Target, a prefoldin subunit from Giardia intestinalis: MEAFVDVRMLGLWASSKAATCTNEISECQDVMHFLLAAEELLLSGKSERKVLVHLGCDVYEPGLCDLNGWIKIHLGAGIVVEMTYAEAKKYLTRRIRDLTDEIDELHKTMADCAALCSN

Starting binder, a 75-residue minibinder: SSERWFDVKFARGGKPAEHPFIPPVRFDLSEERLKELIERARKRGRTKAAAHLERLLEKFRKDPEKLEFYAVDLQ

A model of the two together, with the target as the first chain:
Amino acid sequence: MEAFVDVRMLGLWASSKAATCTNEISECQDVMHFLLAAEELLLSGKSERKVLVHLGCDVYEPGLCDLNGWIKIHLGAGIVVEMTYAEAKKYLTRRIRDLTDEIDELHKTMADCAALCSN
Amino acid sequence: SSERWFDVKFARGGKPAEHPFIPPVRFDLSEERLKELIERARKRGRTKAAAHLERLLEKFRKDPEKLEFYAVDLQ
């Protein structure tokens, strides 16, 4: 008896992986929005951005975010890298592109699985 | 003199993120400021907030470098 490839399980796996990639893109886009807003403020001559720091129990303190400082980016698997805002923008742009390409390949896998299950 | 650089995670929408980021945020947090916030919460009848801030003050006294905060995006 030959081993069967369970195309329904492969399709479900691809769908789950695509959802994970989609969530990571959303997180990268949130950071990109922050970086783009910082870039606009820098072009207008500002060097700091006002933020609220949450201390818990709905208690907040005003804080200042340095627009020219270093940002720590979590790459996953416990790896953290410090980079400039410009380096972070470049990294995230490439990461979003790579994730988008992976999602496209996963959607092709899902379509192939769906076609095989109809037969 | 009491200002510190803290690792402040940036979380839009208040959800945990798998890939959080930490921008360089400076804010004024000191034992004196925490005591002021505790007293203010007590005067306003915010007993849960006051108790939380008392615990935060204890953590601040023991090891301020272990404190973690997050920022809320104003824009």

The site spans a helical face of the target, including E27, D30, V31, H33 and F34, and the strands and loop between E48 and H74. Binder strands 2 and 3 pair with target strands through backbone hydrogen bonds. All structures and binding effects here are computed, and none is measured. Substitutions are always in the binder, and each variant is made from and compared with the running best, initially the starting design.

## Variant 1: F27H

Does F27H tend to improve or spoil predicted binding?

Result: It tends to spoil it. On binder strand 2, F27 packs against target V53, L55 and E61, while histidine keeps only V53. A smaller, more polar ring probably suits this largely hydrophobic patch less well.

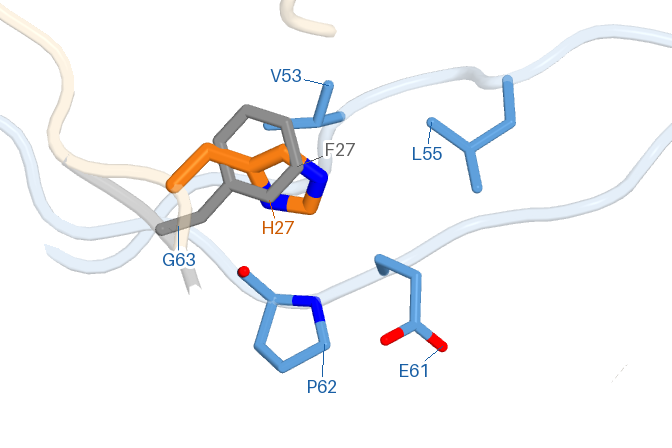
F27H beside target V53, L55 and E61, with the old side chain gray, the new one orange and target residues blue. Dashes in these pictures mark polar contacts in a single prediction; the description keeps to bonds found in a majority of the models.

## Variant 2: L74P

After L74P, is the binder expected to bind more or less avidly?

Result: Apparently neither, so the running best stands. Near the binder's end, L74 rests on target K50, V51 and L52, whereas proline only grazes target R49. This terminal packing seems dispensable.

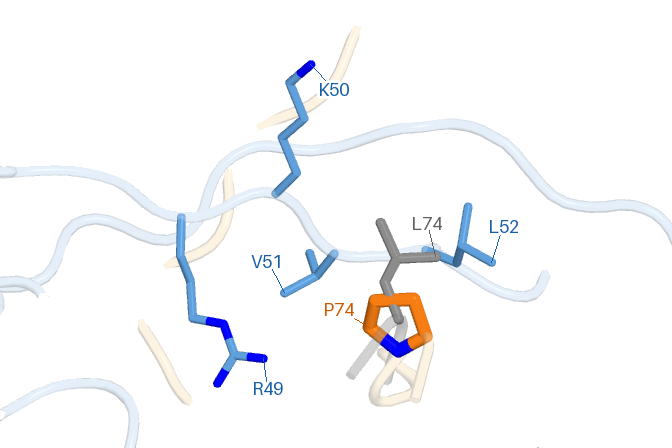
L74P with target R49, K50, V51 and L52.

## Variant 3: E18A+F21D

Statement: E18A+F21D would impair recognition of the target. True?

Result: True, in the prediction. In the binder's loop, A18 removes a like-charge approach to target E27 but loses a backbone hydrogen bond to it. D21 gives up phenylalanine's packing on target V31, F34 and I71, and binder I22 loses its backbone bond to target K72. Charge beside hydrophobic residues is a plausible cost, though neither substitution is tested alone.

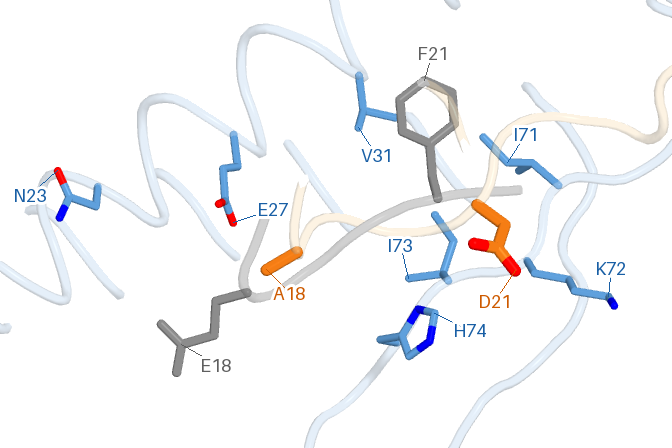
E18A+F21D near target E27, V31, I71 and K72.

## Variant 4: F69M

Is F69M likely to help or harm binding?

Result: It is predicted to harm it. On binder strand 3, both side chains pack against target V53 and L55, but a flexible methionine may fit less snugly than a flat ring. Binder D73 also loses its salt bridge to target R49.

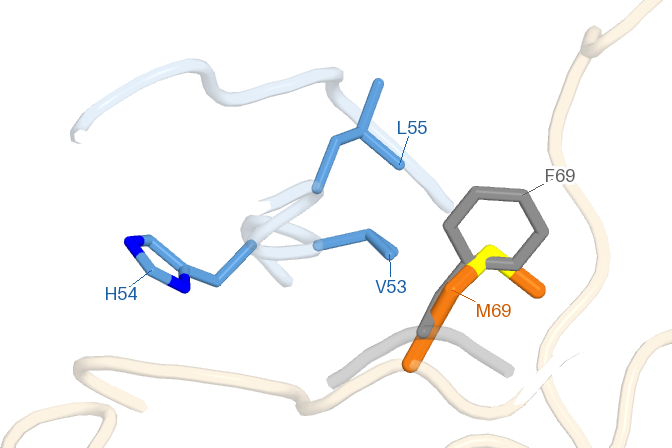
F69M against target V53, H54 and L55.

## Variant 5: F10Y

With F10Y, should binding be tighter or looser?

Result: Tighter, by the prediction, and this becomes the running best. On binder strand 1, tyrosine keeps phenylalanine's packing on target F34 and also reaches target D30. A ring with a polar tip seems well suited to this border between hydrophobic and charged surface.

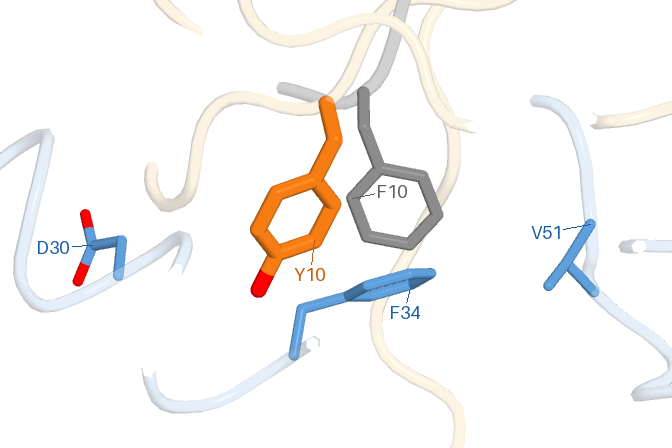
F10Y with target D30, F34 and V51.

## Variant 6: F21V

Statement: F21V would weaken recognition. True?

Result: True; recognition is predicted to suffer. Valine keeps contact with target V31 and picks up I73, but loses target F34 and I71. Lost packing may contribute, as may the way a branched side chain shapes the binder's loop.

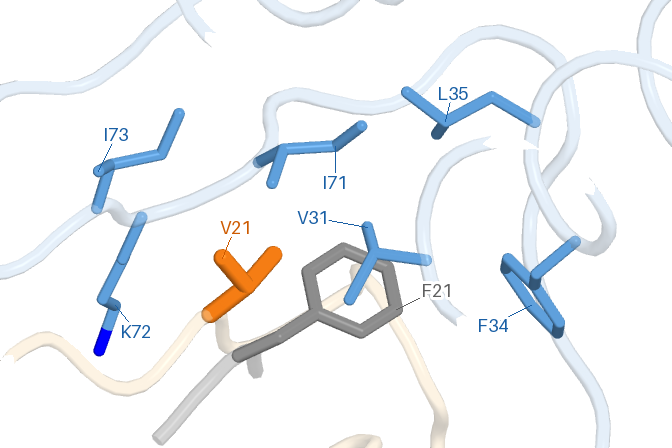
F21V among target V31, F34, I71 and I73.

## Variant 7: I22A

Does I22A improve or spoil modelled binding?

Result: It spoils it. At the start of binder strand 2, both residues pack on target K72 and hydrogen-bond to its backbone, so the contacts do not explain the drop. Isoleucine may cover more surface or hold the strand shape better.

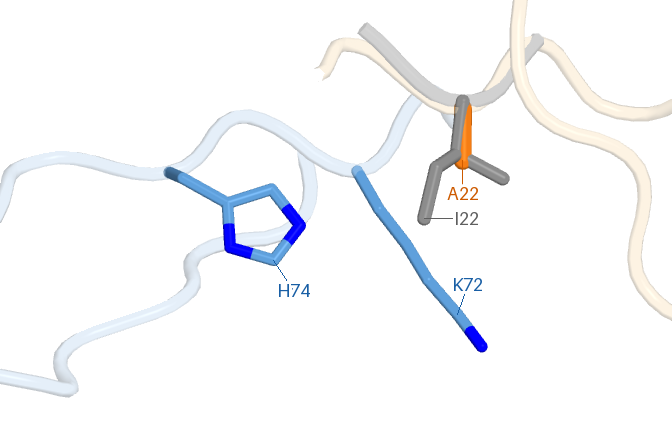
I22A beside target K72 and H74.

## Variant 8: P20F+P24E

After P20F+P24E, does the binder hold on more or less avidly?

Result: Less avidly, the prediction suggests. In the binder's loop, F20 turns a glancing contact with target H74 into packing and a backbone bond. On strand 2, E24 gains a backbone bond to target W70, but sheds proline's packing on target C65, D66, G69, I71 and Y85 and brings negative charge near D66. Either substitution could be responsible.

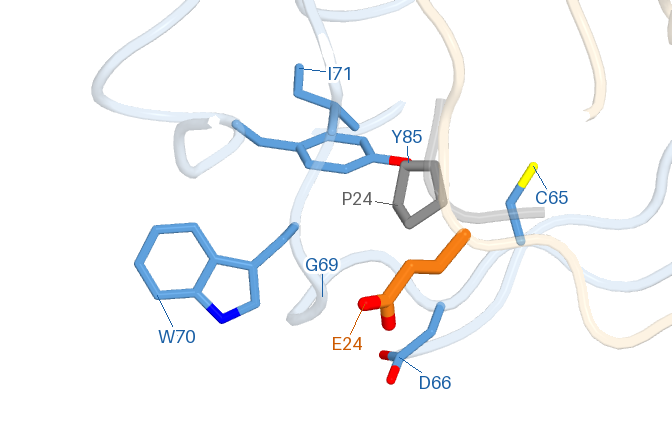
P24E with target C65, D66, W70 and Y85.

## Variant 9: D73V+L74E

Statement: D73V+L74E would impair recognition. True?

Result: True, as modelled. Binder D73 has no steady contact in the running best, and valine there gains packing on target F34. E74 loses leucine's packing on target V51 and L52. Since L74P costs nothing evident, that loss alone is a doubtful explanation; the rearranged charges may matter.

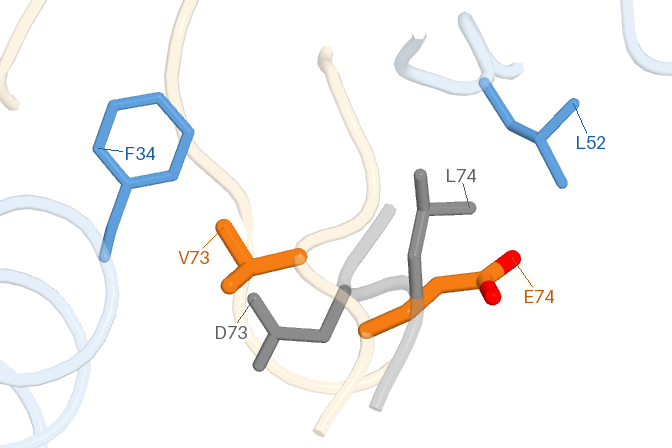
D73V+L74E near target F34 and L52, with the old binder laid onto the new pose.

## Variant 10: A11S+P23I+P24E+A71M

Does A11S+P23I+P24E+A71M tend to improve or spoil binding?

Result: It is predicted to improve it, and all four substitutions enter the running best. Binder I23 adds target I71 to proline's contact with F34. On strand 3, M71 packs on target F34 and V51, where alanine only brushed L52. Binder Y10 also gains a hydrogen bond to the backbone of target D30. Position 11 makes no steady contact before or after, and E24 loses proline's broad packing. Fuller coverage around target F34 is a plausible reason, but no single substitution can take the credit.

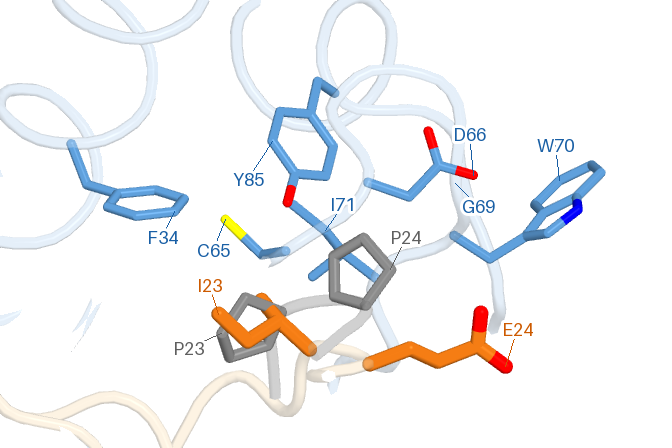
P23I+P24E with target F34, D66, W70 and I71.

## Variant 11: D7Y+P20F

After D7Y+P20F, is binding expected to be stronger or weaker?

Result: Weaker, it seems. On binder strand 1, Y7 forfeits aspartate's salt bridge to target K72, and Y10 loses its contacts with target D30. F20 again packs on target H74 and bonds to its backbone. Both variants containing P20F fare worse, so it may share the blame with the lost charge pair.

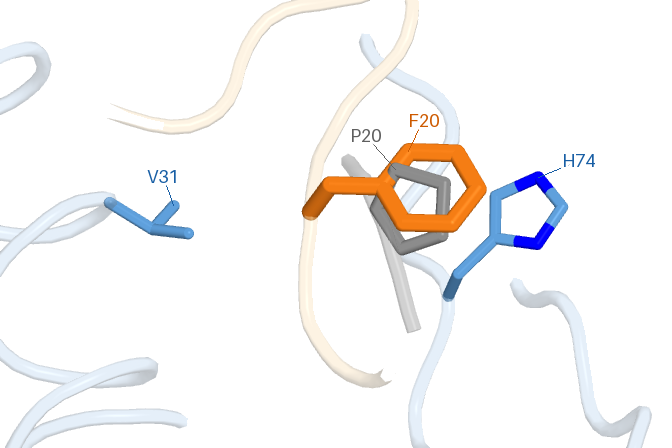
P20F with target V31 and H74.

## Variant 12: R12S+I22A+M71G+D73E

Statement: R12S+I22A+M71G+D73E would hinder recognition. True?

Result: True, according to the prediction. Binder S12 trades arginine's salt bridge to target D30 for a hydrogen bond and loses target H33. A22 loses packing on target K72 and H74, and G71 on target F34 and V51. E73 exchanges a salt bridge to target R49 for contacts with L52 and Y60. New backbone bonds from G71 and E73 evidently do not compensate, and I22A is already unfavorable alone.

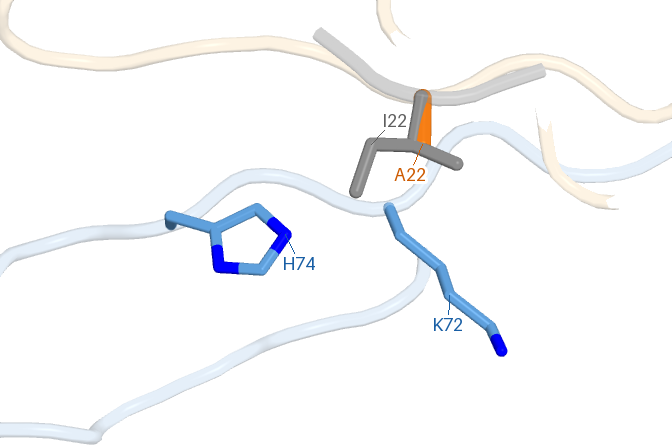
I22A next to target K72 and H74.

## Variant 13: F21S+V72I

Would F21S+V72I help or hurt binding?

Result: It is predicted to help, and both substitutions join the running best. Binder S21 keeps target V31 and I71 but loses I73, Y91 and L92. On strand 3, I72 keeps the backbone bond to target L52 while shifting its packing from target Y60 to H54. Binder K15 gains a salt bridge to target D30, perhaps because the loop settles differently. Position 21 thus need not be large here, though serine's own contribution is unknown.

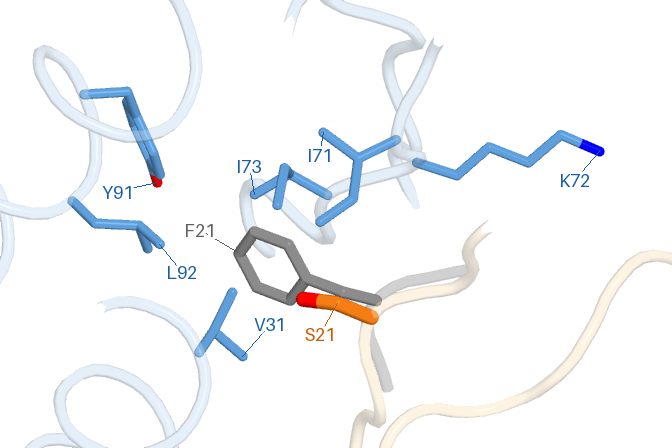
F21S among target V31, I71, I73, Y91 and L92.

## Variant 14: R12E+R46K

After R12E+R46K, does the binder bind more or less avidly?

Result: Less avidly, as computed. Binder E12 hydrogen-bonds to target H33 but replaces the salt bridge to target D30 with a like-charge pairing. In a binder loop, K46 loses arginine's hydrogen bonds to the backbone of target C57 and D58, perhaps for lack of reach. Both changes could contribute.

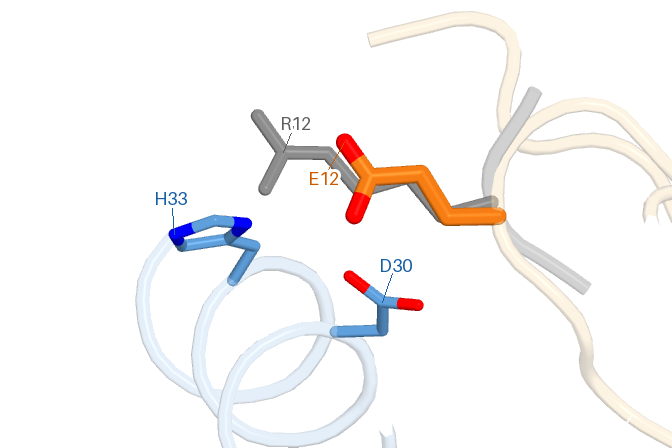
R12E facing target D30 and H33.

## Variant 15: M71N

Statement: M71N would impair recognition. True?

Result: Not true; predicted recognition stays steady, and the running best keeps methionine. Asparagine gives up packing on target F34 and V51 but hydrogen-bonds to the backbone of target L52. The trade appears even, so hydrophobic bulk is not essential here.

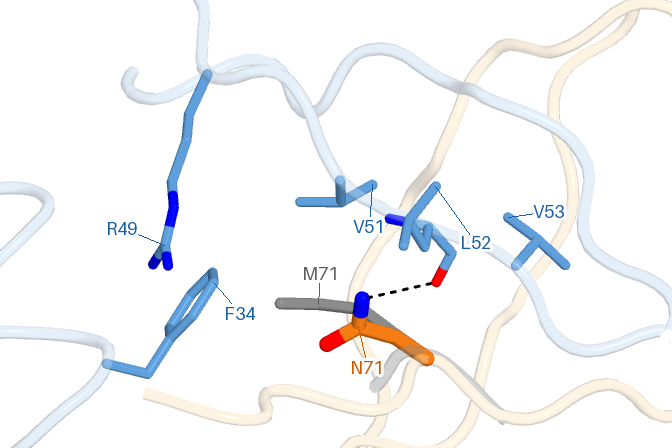
M71N with target F34, V51 and L52.

## Variant 16: E24D+F27L

Does E24D+F27L tend to improve or spoil binding?

Result: It is predicted to improve it, giving a new running best. The shorter binder D24 no longer approaches the like charge of target E82 and only skims target L64, C65, D66 and W70. L27 keeps packing on target V53 and E61 but loses L55, and binder V25 gains target L64. Eased repulsion may help, and leucine, unlike histidine, stays nonpolar, but the two effects are not separated.

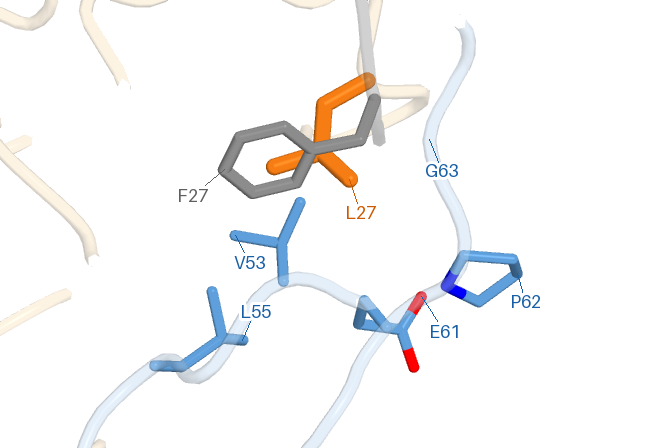
F27L beside target V53, L55 and E61.

## What this target favors

Variant 16 is the best design overall, with a confidently modelled interface and predicted binding far better than at the start. It carries F10Y+A11S+F21S+P23I+P24D+F27L+A71M+V72I.

Final binder: SSERWFDVKYSRGGKPAEHPSIIDVRLDLSEERLKELIERARKRGRTKAAAHLERLLEKFRKDPEKLEFYMIDLQ

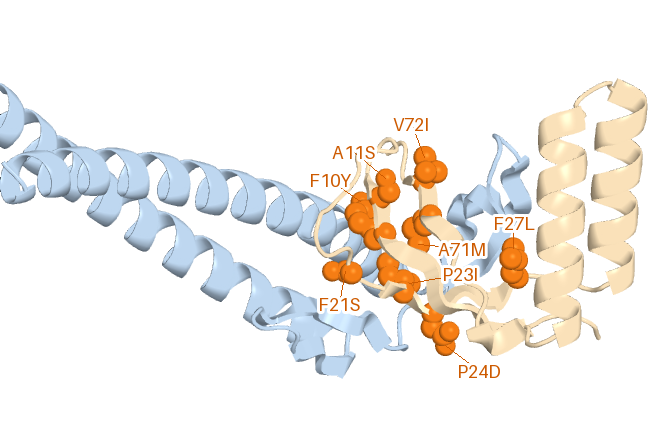
The final complex, with the target pale blue, the binder pale orange and side chains that differ from the start as orange spheres.

The predictions favor a binder that pairs its backbone with the target's strands: binder I22 with target K72, R26 with L64, Y70 with H54 and I72 with L52. Around that frame, they favor tyrosine at binder position 10, spanning target D30 and F34, isoleucine at 22 and phenylalanine at 69. Nonpolar side chains at binder 23 and 27 cover target F34 and I71, and V53, respectively.

The best design also keeps binder D7 opposite target K72, R12 and K15 opposite target D30, and R46 at the backbone of target C57 and D58. Support for these, as for S21, I23, D24, L27 and I72, comes only from combined substitutions. Binder position 71 accepts methionine or asparagine, and 74 tolerates proline.

The predictions disfavor F27H, F69M, F21V and I22A individually. Less certainly, they argue against P20F, aspartate at binder position 21, and an acidic side chain at 12 facing target D30.